This site on endoribonuclease YbeY from a Chlamydiia bacterium sets acidic side chains right beside exposed aromatic and aliphatic ones, so a binder has to manage charge and nonpolar packing at close quarters. The starting design is a helical minibinder of 77 residues. All structures and binding effects described here are computed, and none is measured.

Target sequence: MQVIVENDQHDLPIGVGSVEPLVRLVLEMEACRRDEVGIHFVTVEAISALHQEYFDDPTPTDCISFPADSPAPYRPLGDVFVCPQIALDYAREHQTDPYEEVTLYVVHGLLHLLGYGDQTEEEQTVMRQKEAEAMELLKKKKSLLQS

Starting binder: MSAREELAEILFRILVRRLRHGVNYARLKEELRRPGGEELLEALRRGDAEEVRRALAEDADHARAVLRAISRRPRRQ

The predicted pose of the binder on its target:
């Protein structure tokens, strides 16, 4: 599995070396057997442009997932776009840790790539369960995102 | 850099990665069966990175076609 990490923002410092271990733990938890995944940290402006172009909705959002479809032999899982500024705003409003929040956005995006939905109440319950499992594992392994 | 230029740069990097592994080209050709699409494909073929980035930044339909080529069912939140 190749983990591609690209940081195109400076609002929240991201130690890019902290991303790959996080991604590997989550994908191993779900027994993922793909060849590639991309994680992109982007500005509010960029994620709003992406949101507009694909969903016809210019409002900012915390993350967007683009699952790949690929016949063998090379099988990307997909790409996740994460907006750390949204995590900063949330953490300031709720007096919580922005690094825990942005970690949750990556986890959420990865779970979408793995096929978990959140449109129905039942899907949302499963999604929150999987998020809680992943966050507990990451905390235990001291693998939350960090500066 | 503008938001559209930032998005274009990101999409270009994804495209290069996928095409290097022989992934998504057939879908990209299909999604680019539209005005200006052949010019973008030709710029990709000859490795004209600046023209590809410019085309993606200047035409939202090109950006959207690339997104559809790399993913069929994007998810938000």
């Amino acid at each position: 599995m190749q983990v591609i990490v690209e940081n195109d923002q400076h609002d929240l410092p991201i130690g890019v070396g902290s991303v790959e271990p996080l991604v590997r733990l989550v994908l191993e938890m779900e027994a993922c057997r793909r060849d590639e995944v991309g994680i992109h940290f982007v500005t509010v402006e960029a994620i709003s442009a992406l949101h507009q172009e694909y969903f016809d909705d210019p409002t900012p959002t915390d993350c967007i997932s683009f699952p790949a479809d690929s016949p063998a032999p090379y099988r990307p899982l997909g790409d996740v776009f994460v907006c750390p500024q949204i995590a900063l705003d949330y953490a300031r409003e709720h007096q919580t840790d922005p690094y825990e929040e942005v970690t949750l956005y990556v986890v959420h995006g990865l779970l979408h790539l793995l096929g978990y939905g959140d449109q129905t109440e039942e899907e949302q319950t499963v999604m929150r369960q999987k998020e809680a499992e992943a966050m507990e594992l990451l905390k235990k392994k001291k693998s939350l995102l960090q500066s | 850099m503008s938001a559209r230029e930032e998005l274009a740069e990101i999409l270009f990097r994804i495209l290069v990665r996928r095409l290097r592994h022989g992934v998504n080209y057939a879908r990209l050709k299909e999604e680019l069966r539209r005005p200006g699409g052949e010019e973008l494909l030709e710029a990709l073929r000859r490795g004209d990175a600046e023209e590809v980035r410019r085309a993606l930044a200047e035409d939202a339909d090109h950006a959207r076609a690339v997104l559809r080529a790399i993913s069929r069912r994007p998810r938000r939140q």

Residues belong to the binder unless introduced as the target's. Each trial mutates the working design, meaning the best one so far.

## Trial 1: L7I, I14M

In helix 1, L7 rests on target A49 and L50, and I14 on target H40, D79 and F81. Predicted affinity goes down. Both replacements keep those partners, but neighbouring I10 leaves target H40, suggesting that shape matters as well as hydrophobicity.

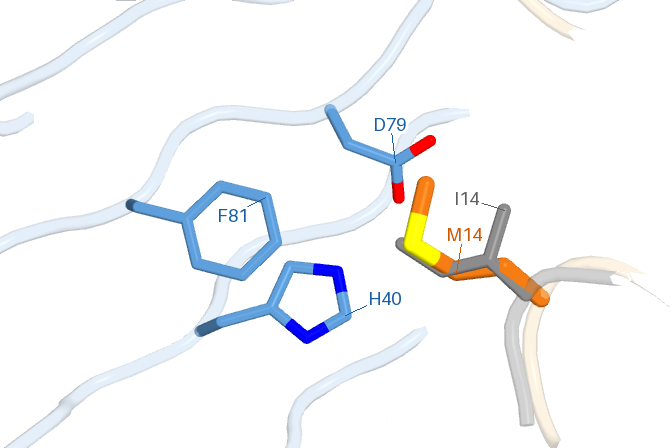
I14M beside target H40, D79 and F81, with the old side chain gray, the new one orange and target residues blue. These views use one predicted model apiece and draw its polar contacts as dashes; the text follows the consensus of the predictions, so the two can differ.

## Trial 2: L7E, N24A, R73F

L7 covers target A49 and L50, while loop residues N24 and R73 graze target D69 and P67, respectively. With these mutations, predicted binding weakens. A24 has no stable partner and F73 lies against target P67. E7 brings a carboxylate close to target E53, a likely repulsion.

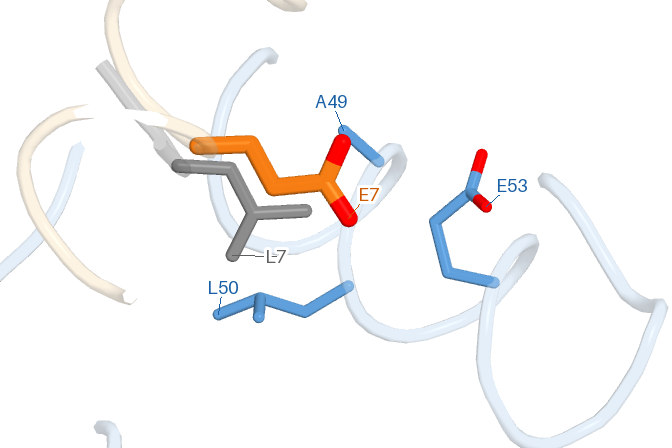
L7E with target A49, L50 and E53.

## Trial 3: R17K, R18N, Q77P

In helix 1, R17 and R18 both form salt bridges with target E36 and D79, while terminal Q77 pairs backbones with target C63. The variant's computed affinity comes out far behind the working design's. K17 keeps its bridges, N18 loses them, and P77 merely packs on target D62 and C63. Lost charge and proline's missing amide hydrogen may both contribute.

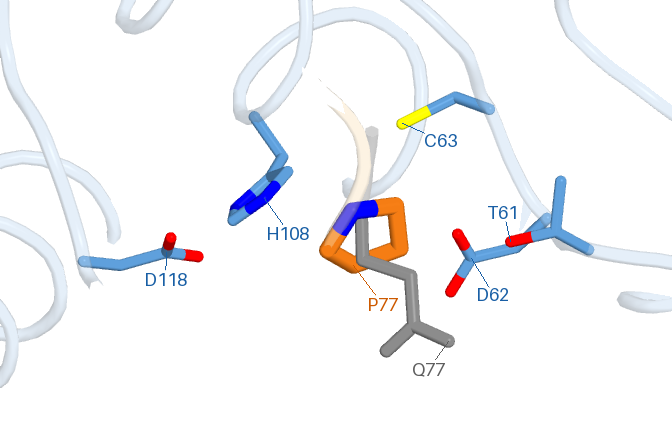
Q77P near target T61, D62, C63 and H108.

## Trial 4: L7K, I14V

L7 sits on target A49 and L50, and I14 spans target H40, D79 and F81. The model expects diminished binding. K7 bridges to target E53, but R4 loses its own bridge there, so the gain may be only an exchange. The shorter V14 reaches just target D79.

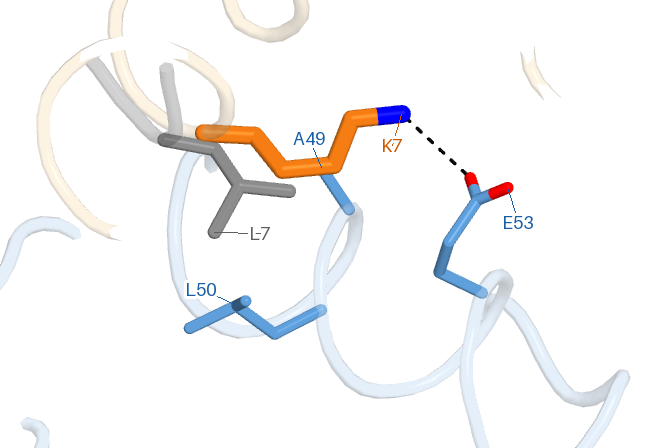
L7K with target A49, L50 and E53.

## Trial 5: R64I, R75E

R64, in helix 5, makes a salt bridge and a hydrogen bond with target E53. In the tail, R75 pairs backbones with target S65 and lies on target H112. Predicted affinity goes up, and this becomes the working design.

I64 packs against target E53, E75 meets target Q119 despite nearby target E123, and R27 gains a bridge to target D69. Nonpolar packing may suit position 64 better than an exposed ion pair, though neither mutation is tested alone.

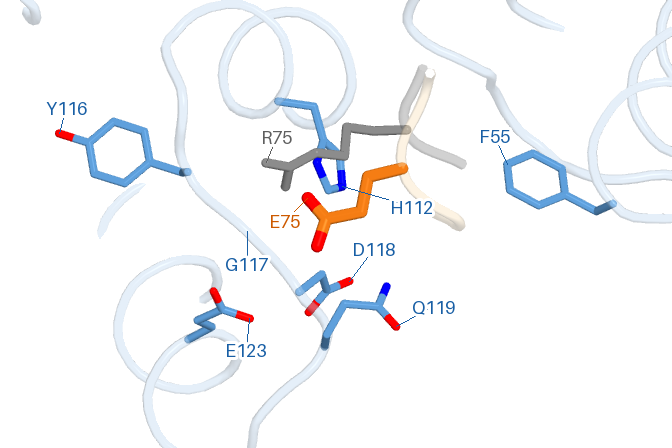
R75E near target F55, H112, Q119 and E123.

## Trial 6: L67F, R72S, P74N

L67, in helix 5, contacts target Y54 and F66. In the tail, R72 touches target P67 and D69, and P74 lies on target Y54, F55, I64 and F66. When these mutations enter the working design, predicted binding improves, and all three are carried forward.

F67 additionally reaches target F81, S72 preserves the backbone hydrogen bond to target P67, and N74 has no lasting contact. I64 and R68 gain hydrogen bonds to target Y54 and E53, respectively. The larger ring plausibly fills the aromatic patch better, but the credit cannot be divided.

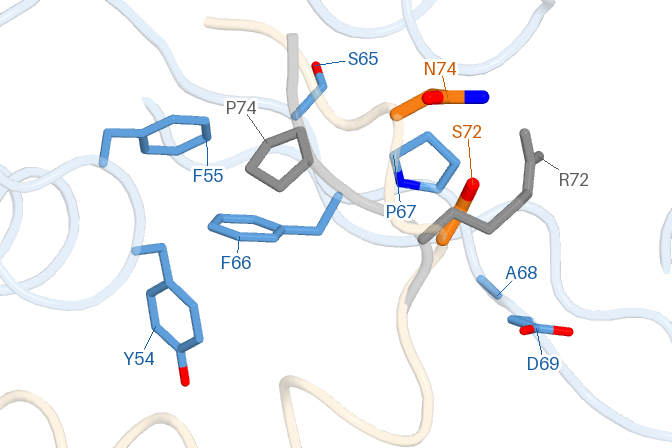
R72S and P74N near target Y54, F55, F66, P67 and D69.

## Trial 7: L7Y, Q77T

L7 packs against target A49 and L50, and Q77 now only skims target H51, C63 and their surroundings. Computed affinity falls behind the working design's. T77 finds target F55 and H112. Y7 spreads onto target E53, perhaps crowding it, since R4 loses its bridge there.

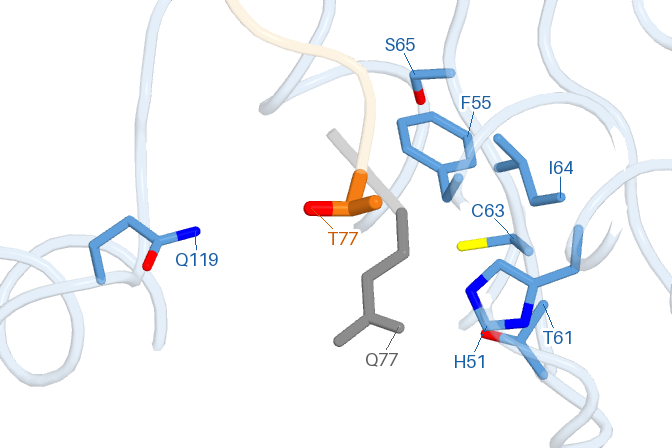
Q77T near target H51, F55, C63 and S65.

## Trial 8: A69G, E75F

A69, in helix 5, brushes target D69, and E75 now rests on target F55. The model expects essentially unaltered binding, so the working design stays. G69 makes no stable contact, while F75 covers target Y54, F55 and F66. That extra packing may be offset by glycine's poor helix propensity or by E6 losing its hydrogen bond to target T43.

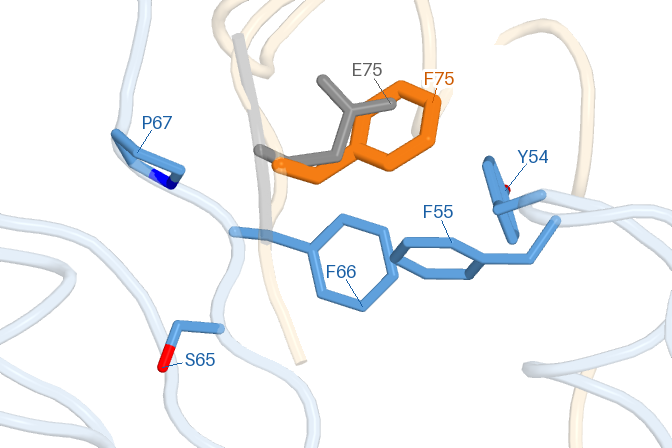
E75F with target Y54, F55 and F66.

## Trial 9: A69E, Q77E

A69 lightly touches target D69, and Q77 lies loosely near target H51 and H112. Predicted affinity drops sharply. E77 hydrogen-bonds to both histidines and E69 finds no partner, while I70 loses its backbone bond to target D69 and F67 leaves target F81. Added negative charge may suit this acidic surface poorly.

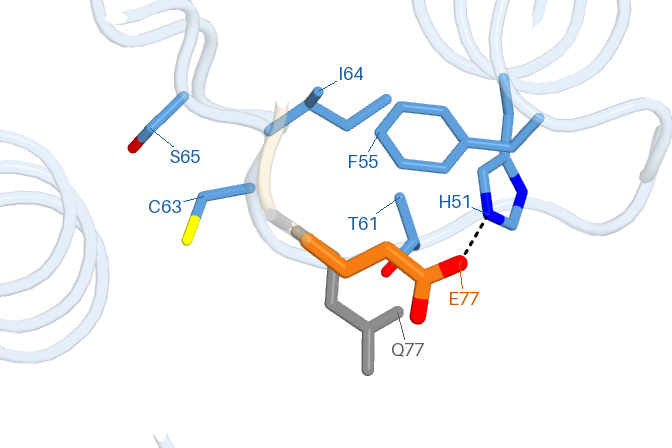
Q77E near target H51, F55, C63 and S65.

## Trial 10: E6R, L7I, V23P

E6 hydrogen-bonds to target T43, L7 contacts target A49 and L50, and loop residue V23 grazes target P71. Predicted binding is greatly weakened. R6 trades its hydrogen bond for a bridge to target D8, I7 lies on target A46 and L50, and P23 meets target P71. F67 loses target F81, hinting at a poorer fit overall.

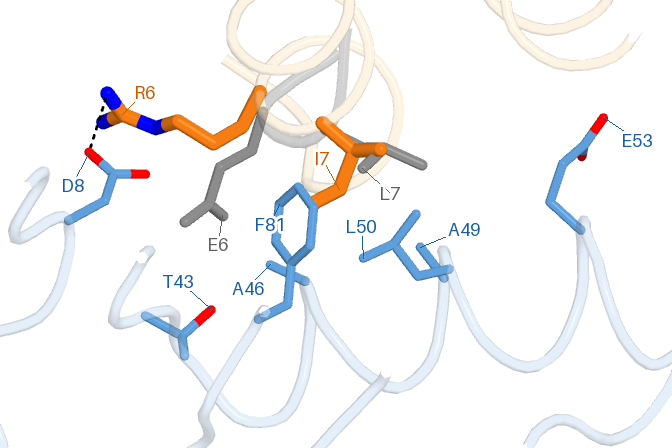
L7I and E6R with target D8, T43, A46, A49 and L50.

## Trial 11: L41A, I64R, R76Q

L41, in helix 3, has no regular target contact, and I64 packs on target E53 and Y54. R76 now pairs backbones with target S65 and touches target H112. Computed affinity trails the working design's by a wide margin. R64 regains its bridge to target E53 but leaves target Y54, and Q76 barely engages. Both losses probably hurt, and A41 could loosen the fold.

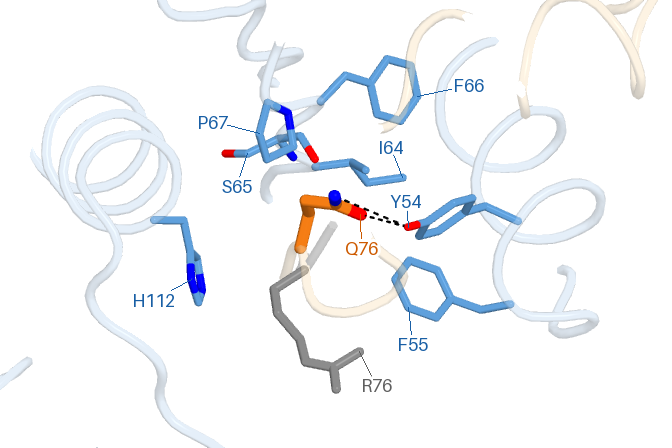
R76Q near target F55, I64, S65 and H112.

## Trial 12: R18E, H21R, R68E

R18 bridges to target E36 and D79, and H21 rests on target Y74. R68, in helix 5, lies on target Y54 and hydrogen-bonds to the backbone of target E53. The model expects severely diminished binding. It cannot place this variant reliably, so new contacts are unknown. Two charge reversals facing acidic residues are a plausible cause.

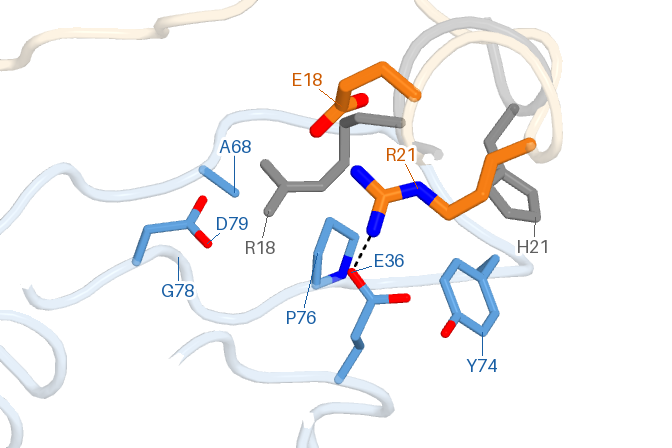
R18E and H21R near target E36, Y74, P76 and D79.

## Trial 13: R4E, N24R, R68W

R4 bridges to target E53, N24 skims target D69 and P71, and R68 engages target E53 and Y54. Predicted affinity goes far down. Neither E4 nor R24 holds a partner, and W68 binds only target Y54. Stripping both arginines from around target E53 likely matters.

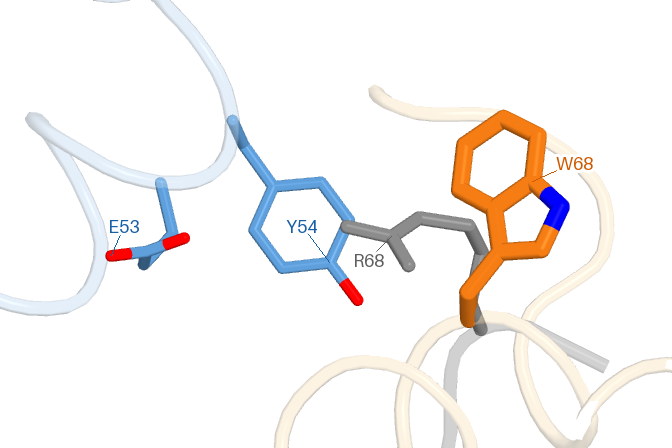
R68W with target E53 and Y54.

## Trial 14: R18K, R68D, S71Y

R18 pairs with target E36 and D79 and lies on target P76. R68 engages target E53 and Y54, and loop residue S71 touches target F66. Together these mutations weaken predicted binding greatly. K18 keeps both bridges but not the packing, D68 hydrogen-bonds to target Y54, and Y71 reaches target D79, which I14 leaves. Shorter replacements may lack the arginines' reach.

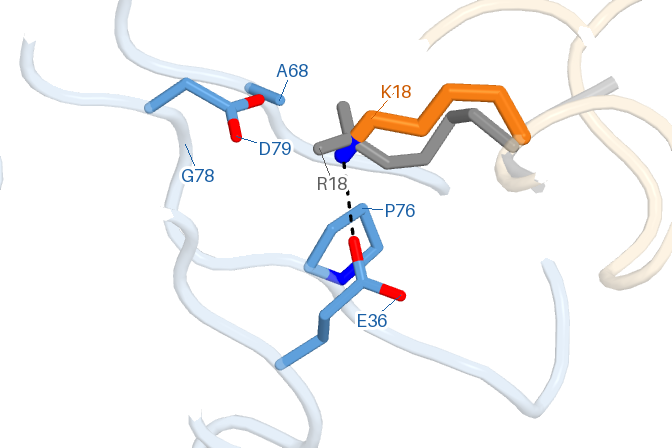
R18K with target E36, P76 and D79.

## Trial 15: I64H, R68F

I64 and R68 both contact target E53 and Y54. The variant finishes far behind the working design in computed affinity. H64 hydrogen-bonds to target E53, but F68 has no stable contact and the binder shifts, losing the R4 and R27 bridges. The original pair may help seat helix 5.

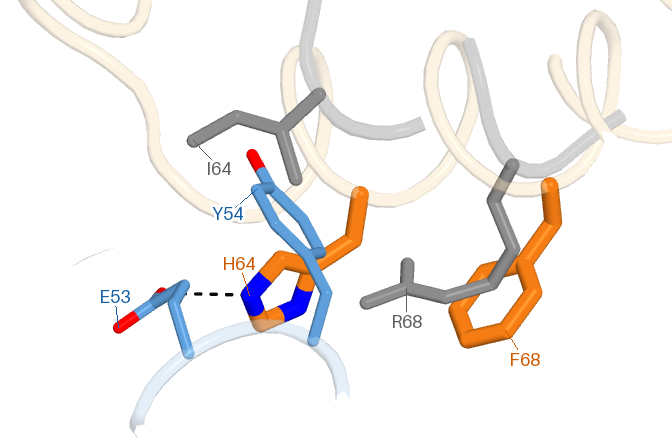
I64H and R68F with target E53 and Y54.

## Trial 16: E6K, A69Y, I70L

E6 hydrogen-bonds to target T43, A69 brushes target D69, and I70, in helix 5, pairs backbones with that same aspartate. The model expects reduced binding. L70 keeps the backbone bond, while K6 and Y69 find no partners. As with E6R, losing the bond to target T43 may contribute.

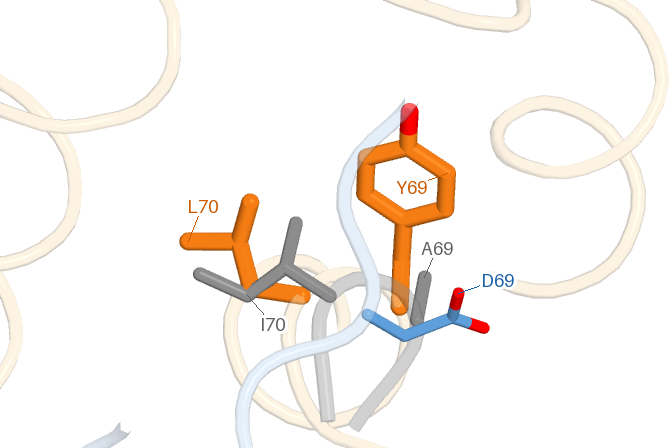
I70L and A69Y beside target D69.

## Trial 17: L7K, L11V, I64K

L7 covers target A49 and L50, nearby L11 grazes target Y54 and F81, and I64 packs on target E53 and Y54. Predicted affinity falls steeply. V11 loses contact, and both lysines bridge to target E53 while R4 gives up its bridge. Crowding cations around one carboxylate seems a poor trade for nonpolar packing.

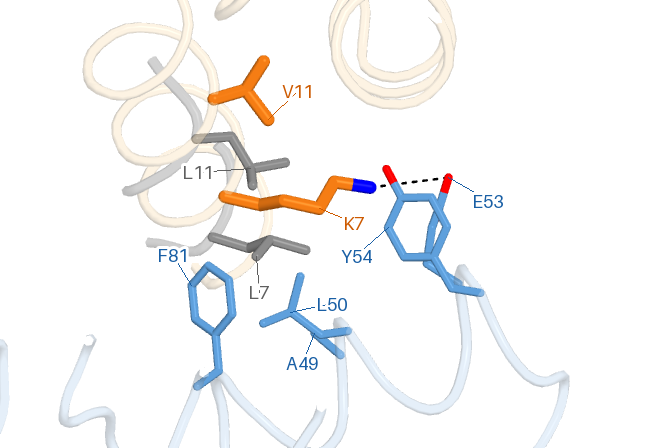
L7K and L11V near target A49, L50, E53, Y54 and F81.

## What the predictions favor

The best design comes from trial 6 and carries R64I, L67F, R72S, P74N and R75E. It is predicted to bind far better than the start, with a confidently modelled interface.

Final binder: MSAREELAEILFRILVRRLRHGVNYARLKEELRRPGGEELLEALRRGDAEEVRRALAEDADHAIAVFRAISSRNERQ

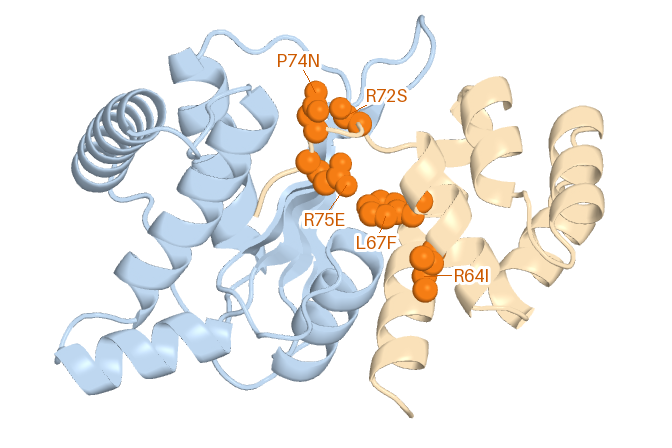
The whole final complex, with the target pale blue, the binder pale orange and side chains that differ from the start as orange spheres.

Because mutations always come in groups, each positional preference is an inference. The predictions favor a nonpolar centre: leucine at 7 on target A49 and L50, isoleucine at 14 on target H40 and F81, isoleucine at 64 on target E53 and Y54, and phenylalanine at 67 among target Y54, F66 and F81.

Around it they favor arginines, with R4 and R68 at target E53, R17 at target E36, and R18 at target E36 and D79. E6 supplies a hydrogen bond to target T43, and I70, S72 and R76 attach through their backbones. Position 75 appears to accept glutamate or phenylalanine.

The predictions argue against replacing L7, R18 or R68, against polar or charged side chains at 64, and against new acids facing the target's carboxylates. A salt bridge gained at the cost of packing or an existing hydrogen bond is not expected to pay.